Reshaping a minibinder against cell division cycle protein 27 homolog

The binder covered a largely helical surface of the cell division cycle protein 27 homolog from Tylenchina, where aromatic and aliphatic side chains lay among polar and charged loops. The target sequence used here may be a single domain of the protein.

Target: MARVYGTTSVEEALGYLRKVSAVNPNDPFTLHAIGRQLYAISEYEDARSYFQKAEDVKNGFSASNLYYLGSCLHKTGNIEDAAECLKKALMLPARNTVDHKGKASARKLLVGIGVCEDEIAAIEHVDSKYETKSSKRT

Starting binder: SVREALRRFLALVRALLEMLEMMEDSDEEDEEAREQARYSLMQLMELAMEAYRELIREIKEEARRQ

Here is the predicted structure of the unmutated complex.
């Protein structure tokens, strides 16, 4: 039994998102949304292209976007490039809850790639909105 | 059909929700980037409203068959 309904739903969403992107091509959020739809159906090379376009339009606009870009690189076997991209995601401030979740996912993936947790902690931007000050500064 | 119209509407709603989550940023956001995103969001809203009206038409057509 084919899963035509799930595939068709994503294809229709892509059509609408592409129409919007054509009218407003300098909007990195729409490019990211297209990437997310392609990611959801495991089209990782195409998704990577859109996440990259979003980053190119506005560098550093979203740590979540860099997480997804790095995830696509990892899923397509580009482990070294994935690690570099995921580290860039961690260096950005989390501007919203989506970025915070994306940075957590990036951290987890970097550990899975074999990057030492001490190295990750050394490069990660500390987001005071999501951090408590109760730890000792000793 | 009603099912197809519903699927299109729900796909647009999901796309809208994803964009709204990313636009939650309250800190030092670039005014130009926010304006770009708001324009795209309005375009998506127009498409969603059209899909909703189509869904209502399909429901009425199915009910008319008695």
């Amino acid at each position: 039994m084919a899963r035509v309904y799930g595939t068709t739903s994503v294809e229709e969403a892509l059509g609408y998102l592409r129409k919007v992107s054509a009218v407003n091509p300098n909007d990195p959020f729409t490019l990211h949304a297209i990437g997310r739809q392609l990611y959801a159906i495991s089209e990782y090379e195409d998704a990577r292209s859109y996440f990259q376009k979003a980053e190119d339009v506005k560098n550093g606009f979203s740590a979540s976007n860099l997480y997804y870009l790095g995830s696509c690189l990892h899923k397509t076997g580009n482990i070294e490039d994935a690690a570099e991209c995921l580290k860039k995601a961690l260096m950005l401030p989390a501007r919203n809850t989506v970025d915070h979740k994306g940075k957590a996912s990036a951290r987890k993936l970097l550990v899975g790639i074999g990057v030492c947790e001490d190295e990750i902690a050394a490069i990660e931007h500390v987001d005071s909105k999501y951090e408590t000050k109760s730890s000792k500064r000793t | 059909s009603v099912r197809e119209a519903l699927r299109r509407f729900l796909a647009l709603v999901r796309a809208l929700l994803e964009m709204l989550e990313m636009m939650e940023d309250s800190d030092e956001e670039d005014e130009e980037a926010r304006e770009q995103a708001r324009y795209s969001l309005m375009q998506l809203m127009e498409l969603a409203m059209e899909a909703y009206r189509e869904l209502i038409r399909e429901i009425k057509e199915e009910a008319r068959r008695q």

The binder had 66 residues, forming two helices joined by a loop. Each trial applied one or more swaps to the incumbent, the best design up to that point. All structures were modeled, so every effect on binding is a prediction and not a measurement.

1. The first trial made the swap R8->A in helix 1, where the arginine lay against target E12 and Y16. Predicted binding was greatly reduced, and the variant could not be placed reliably on the target. Alanine probably lacked both the reach to cover the tyrosine ring and the positive charge to complement the glutamate.

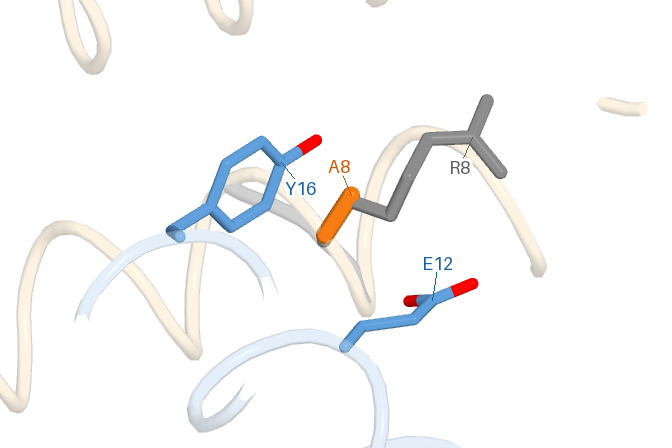
R8->A beside target E12 and Y16, with the old side chain in gray, the new one in orange and target residues in blue. In every panel, a dashed line is a polar contact in that particular model; the discussion ignores those that don't recur across predictions.

2. D25->Q removed a charge from a loop residue that only grazed target R95. The swap was predicted to be neutral and was not kept. Glutamine brushed target R95 and Y130, while binder R14 gained a hydrogen bond to target S9. Neither polar side chain at position 25 seemed to engage the target enough to matter.

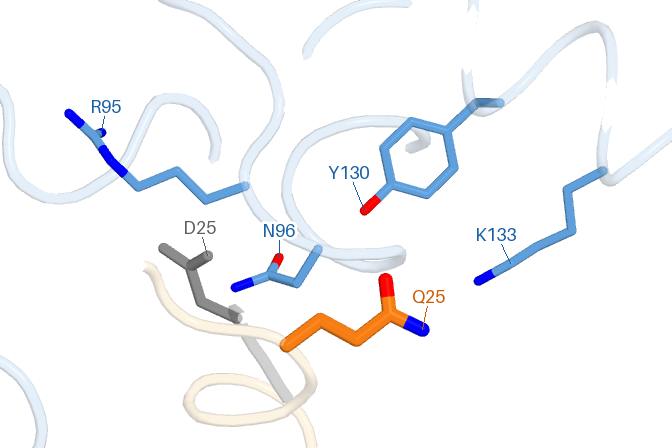
D25->Q with target R95, N96, Y130 and K133.

3. Two loop swaps came together, E24->P and E29->K. Binder E24 had rested on target N96, whereas E29 had no lasting partner. This variant was predicted to bind worse. Proline lay against target F29, lysine found no steady contact, and binder D25 gained a salt bridge to target K129. Proline may have restricted the loop unfavorably, although the charge reversal could also have contributed.

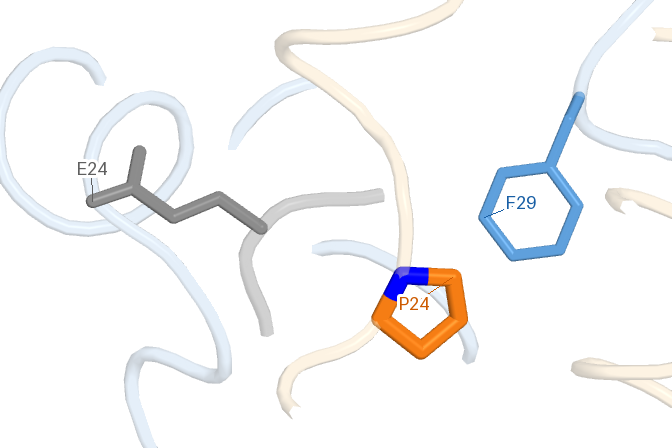
E24->P next to target F29.

4. In helix 2, Y39->K replaced a tyrosine that leaned on target V23 and N24. Predicted binding was essentially unchanged, and the incumbent stayed. Lysine only skimmed target N24, which suggested that the ring's packing had added little. A contact visible in a model is not necessarily one on which the interface depends.

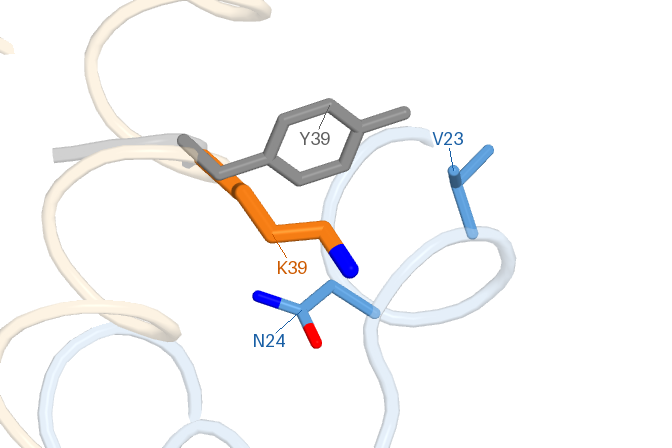
Y39->K alongside target V23 and N24.

5. E24->T was paired with S40->H. Binder E24 touched target N96, and S40, in helix 2, formed hydrogen bonds with target N24, D27 and T30. The pair was predicted to be strongly deleterious, and no dependable complex emerged. A bulky imidazole plausibly could not fit the polar niche occupied by the serine hydroxyl, but neither swap was tested alone.

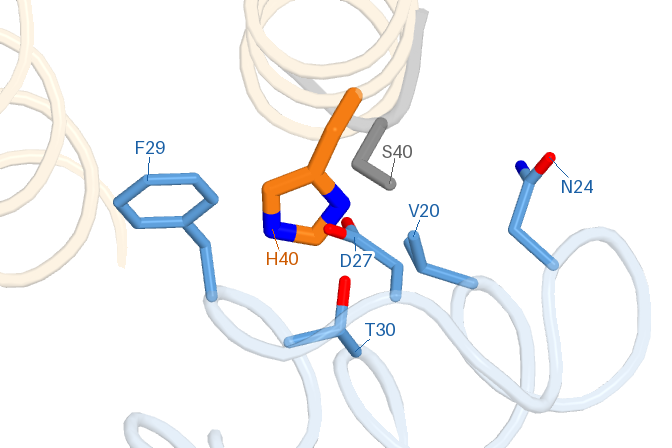
S40->H among target V20, N24, D27, F29 and T30.

6. This trial combined R8->A, D25->G and L47->D. Binder R8 contacted target E12 and Y16, D25 grazed target R95, and L47 met target Y16 from helix 2. The variant was predicted to bind far worse, with no trustworthy placement. Trial 1 showed that losing the arginine could suffice, and replacing a hydrophobic leucine with a carboxylate may have added to the cost.

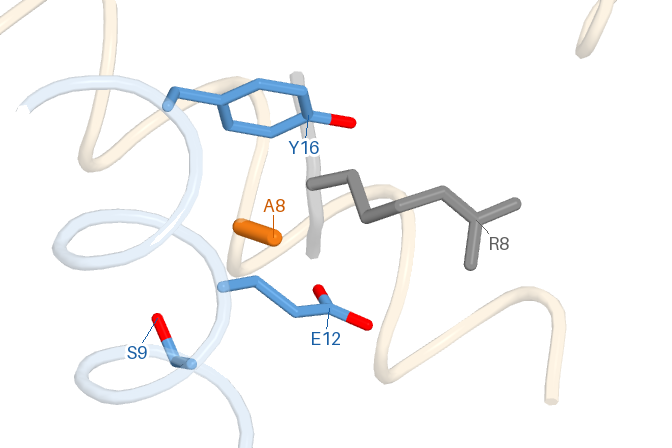
R8->A with target S9, E12 and Y16.

7. R3->Q and A11->M in helix 1 accompanied E24->D in the loop. Binder R3 had scarcely reached target Y5, A11 sat against target A13, and E24 against target N96. Together the swaps were predicted to impair binding severely, leaving the bound arrangement uncertain. Two facing alanines imply closely spaced helices, so crowding by methionine was a reasonable, though unisolated, explanation.

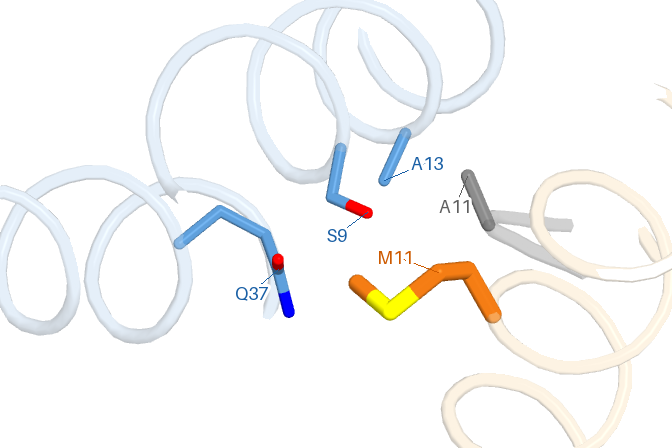
A11->M near target S9, A13 and Q37.

8. Helix 1 received E4->H, R7->T and A11->T. Binder E4 had no stable contact, R7 stretched across target Y5, T8 and S9, and A11 faced target A13. Predicted binding was reduced. Histidine met target Y5 and made a backbone hydrogen bond to target S9, binder T7 kept only target S9, and T11 touched target A13 and Q37. Helix 1 gained further packing, but binder Q36 lost its backbone hydrogen bond to target N24, and L44 left target V20. The binder may have shifted at the expense of helix 2.

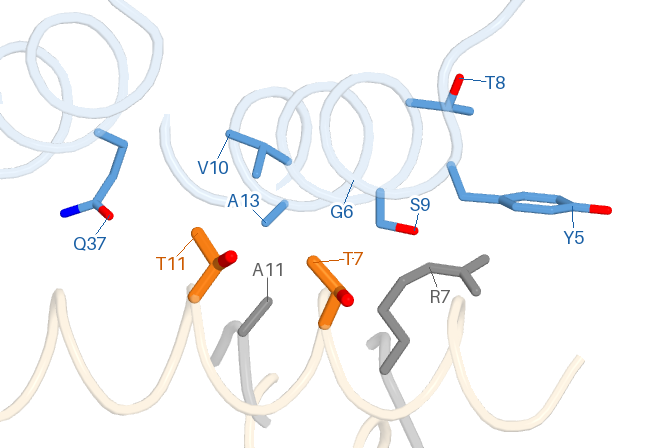
R7->T and A11->T with target Y5, T8, S9, A13 and Q37.

9. S26->Y was tried with Y39->K. The loop serine had only brushed target R95, while the helix 2 tyrosine lay on target V23 and N24. Predicted binding was improved, and both swaps entered the incumbent. Binder Y26 nestled against target F29 and R95 and hydrogen-bonded to the backbone of target F61, while K39 just reached target N24. Binder E24 and D27 also gained backbone hydrogen bonds to target N96 and R95, respectively. Since Y39->K alone had been neutral, the gain probably came from Y26 anchoring the loop with both ring and hydroxyl.

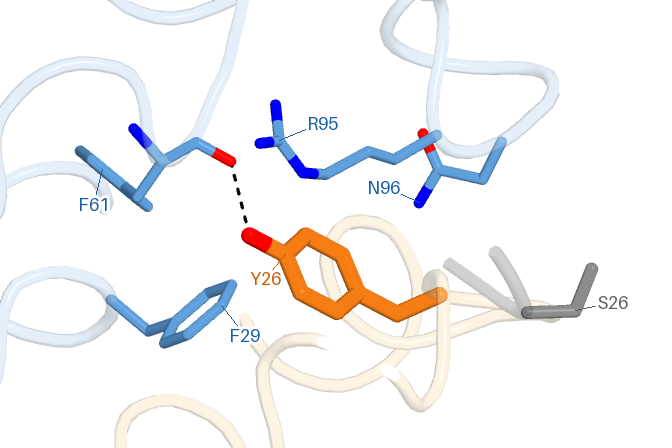
S26->Y with target F29, F61, R95 and N96.

10. Next came R14->M, Y26->L and R34->Y. In the incumbent, R14 of helix 1 hydrogen-bonded to target Q37, Y26 engaged target F29, F61 and R95, and R34 of helix 2 had no steady partner. The set was predicted to be deleterious. Neither M14 nor Y34 held a contact, and leucine retained only target F29. The loop's backbone hydrogen bonds to target R95 and N96 also disappeared. This fitted an anchoring role for tyrosine, although losing the arginine's hydrogen bond could have mattered too.

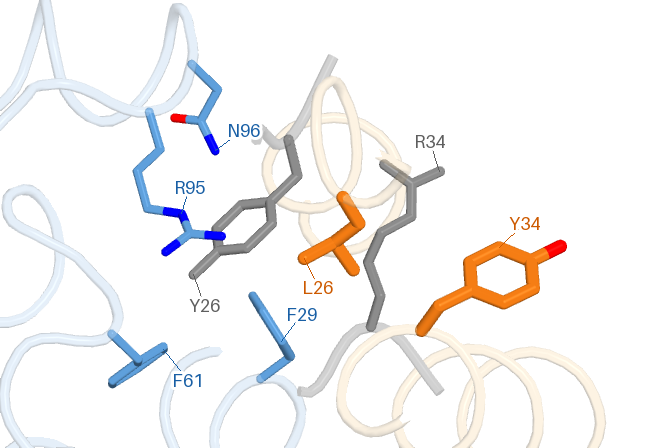
Y26->L and R34->Y, shown with target F29, F61, R95 and N96.

11. E18->D, M22->F and L47->M spanned both helices. Binder E18 formed a salt bridge with target R36, M22 lay on target F29 and H32 with a backbone hydrogen bond to N96, and L47 touched target Y16. Predicted binding was about the same, so none was kept. Phenylalanine added target F61, S62 and V98, methionine added target K19 and V20, and binder D27 gained a salt bridge to target R95. However, the shorter D18 lost its bridge, and binder E24 lost its backbone bond to target N96. Gains and losses may have canceled.

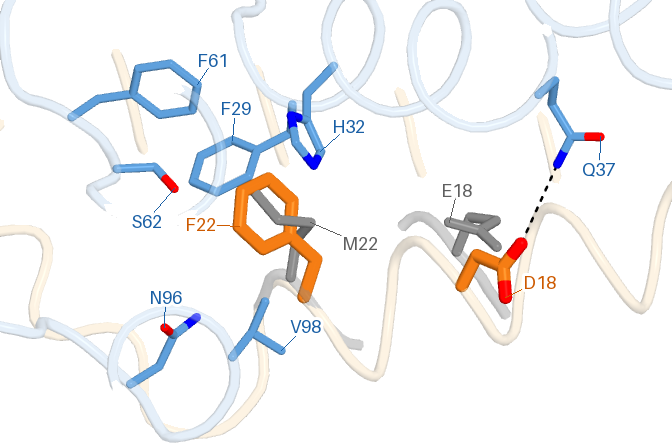
M22->F and E18->D with target F29, H32, Q37, F61, S62 and V98.

12. Two alanines changed in A15->G and A37->V. The first, in helix 1, rested on target L17, and the second, in helix 2, on target F29. The pair was predicted to impair binding. Glycine lost its contact, while valine still met target F29 and gained nothing. Glycine could have loosened helix 1, or the branched valine could have been too bulky for its site.

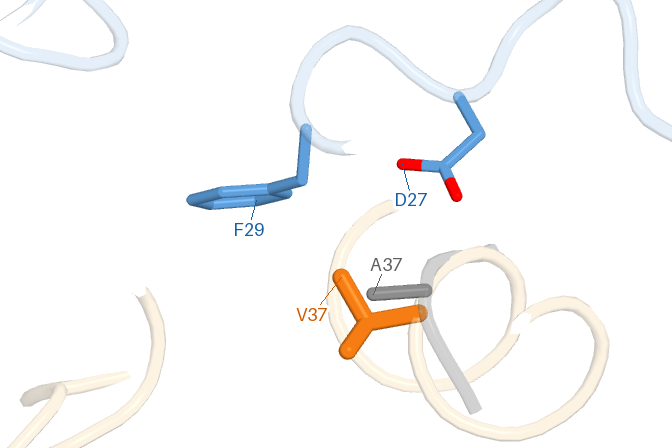
A37->V beside target D27 and F29.

13. On its own, A37->G removed the methyl group that touched target F29. The swap was predicted to be beneficial and was carried forward. Binder G37 made a backbone hydrogen bond to target D27, and the binder's own D27 gained a salt bridge to target R95. Glycine usually costs helix stability, but here it probably let the backbone approach the target more closely, a reading consistent with the valine result.

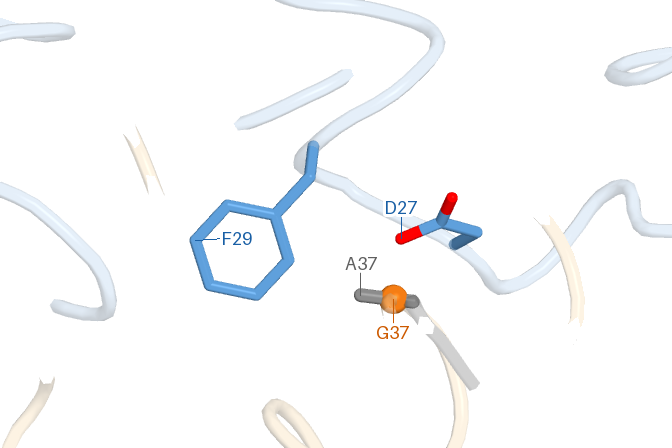
A37->G beside target D27 and F29.

14. D27->N, D30->E and S40->D altered three polar binder residues. In the loop, D27 held target R95 through a salt bridge and a backbone hydrogen bond, and D30 paired with target K58. Binder S40 still bonded to target N24, D27 and T30. Predicted binding was sharply reduced, and modeling gave no reliable complex. Aspartate at position 40 would probably repel target D27, though the loop swaps may have shared the blame.

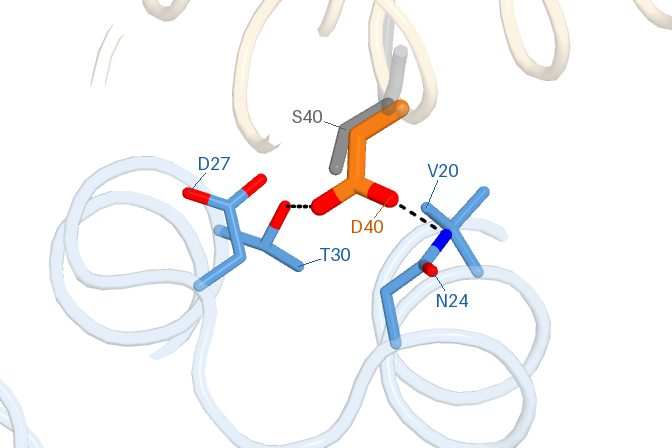
S40->D among target V20, N24, D27 and T30.

15. D25->G in the loop joined A33->I and L47->M in helix 2. Binder D25 lightly touched target R95 and N96, A33 met target K58, and L47 by now only skimmed target Y16 and V20. The variant was predicted to bind better and became the incumbent. Isoleucine fitted against target P28, F29, K58 and F61, methionine spread over target Y16, K19 and V20, and glycine grazed target R95. Among other shifts, binder D30 gained a salt bridge to target R95, while E18 lost its bridge to target R36. Fuller hydrophobic packing was the likely benefit, but no single swap could be credited.

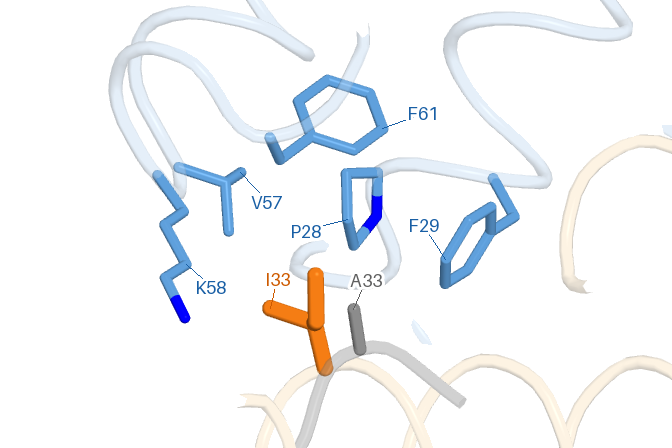
A33->I with target P28, F29, V57, K58 and F61.

16. L12->H and G25->W replaced a helix 1 leucine lying on target Y16 and the loop glycine near target R95. They were predicted to impair binding greatly. Histidine still met target Y16, and tryptophan lay against target R95. Despite some new contacts elsewhere, binder R8 lost target E12 and Y16, and D30 lost its bridge to target R95. Each new ring may have displaced a useful neighbor, but their effects could not be separated.

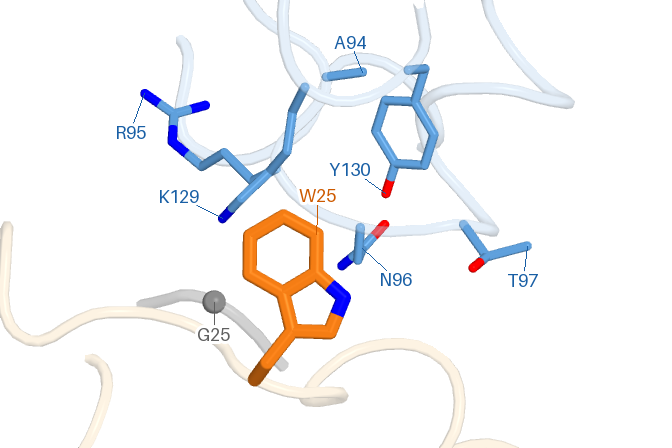
G25->W near target R95, N96, K129 and Y130.

The best design came from trial 15 and was predicted to bind far better than the start. It carried D25->G, S26->Y, A33->I, A37->G, Y39->K and L47->M.

Final binder: SVREALRRFLALVRALLEMLEMMEGYDEEDEEIREQGRKSLMQLMEMAMEAYRELIREIKEEARRQ

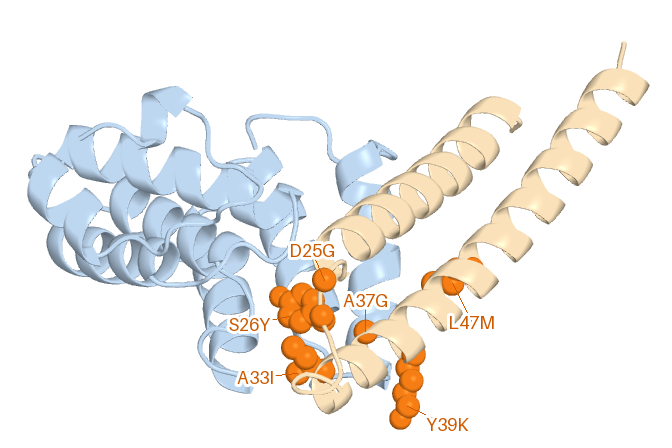
The final complex, with the target in pale blue, the binder in pale orange and side chains that differ from the start as orange spheres.

The predictions favored a binder that covered two aromatic patches on this target. Around target Y16, they favored the long, positive binder R8, supported by hydrophobic side chains at positions 12, 44 and 47. Around target F29 and F61, they favored a tyrosine at binder position 26, able both to pack and to hydrogen-bond, together with nonpolar residues such as M19, M22 and I33.

Where the two proteins came closest, the preferred binder residues were small: glycine at 37 and, on less direct evidence, alanine at 11 and serine at 40, which bonded to target N24, D27 and T30. An acidic binder D30 complemented target K58 and R95, while positions 25 and 39 tolerated some change.

The predictions argued most directly against trimming binder R8 to alanine. Combined swaps also cautioned against bulk at 11, 37 or 40, negative charge at 40 or 47, histidine at 12, tryptophan at 25, and replacing E24 or Y26. Added contacts were no guarantee of better predicted binding when established ones were lost in exchange.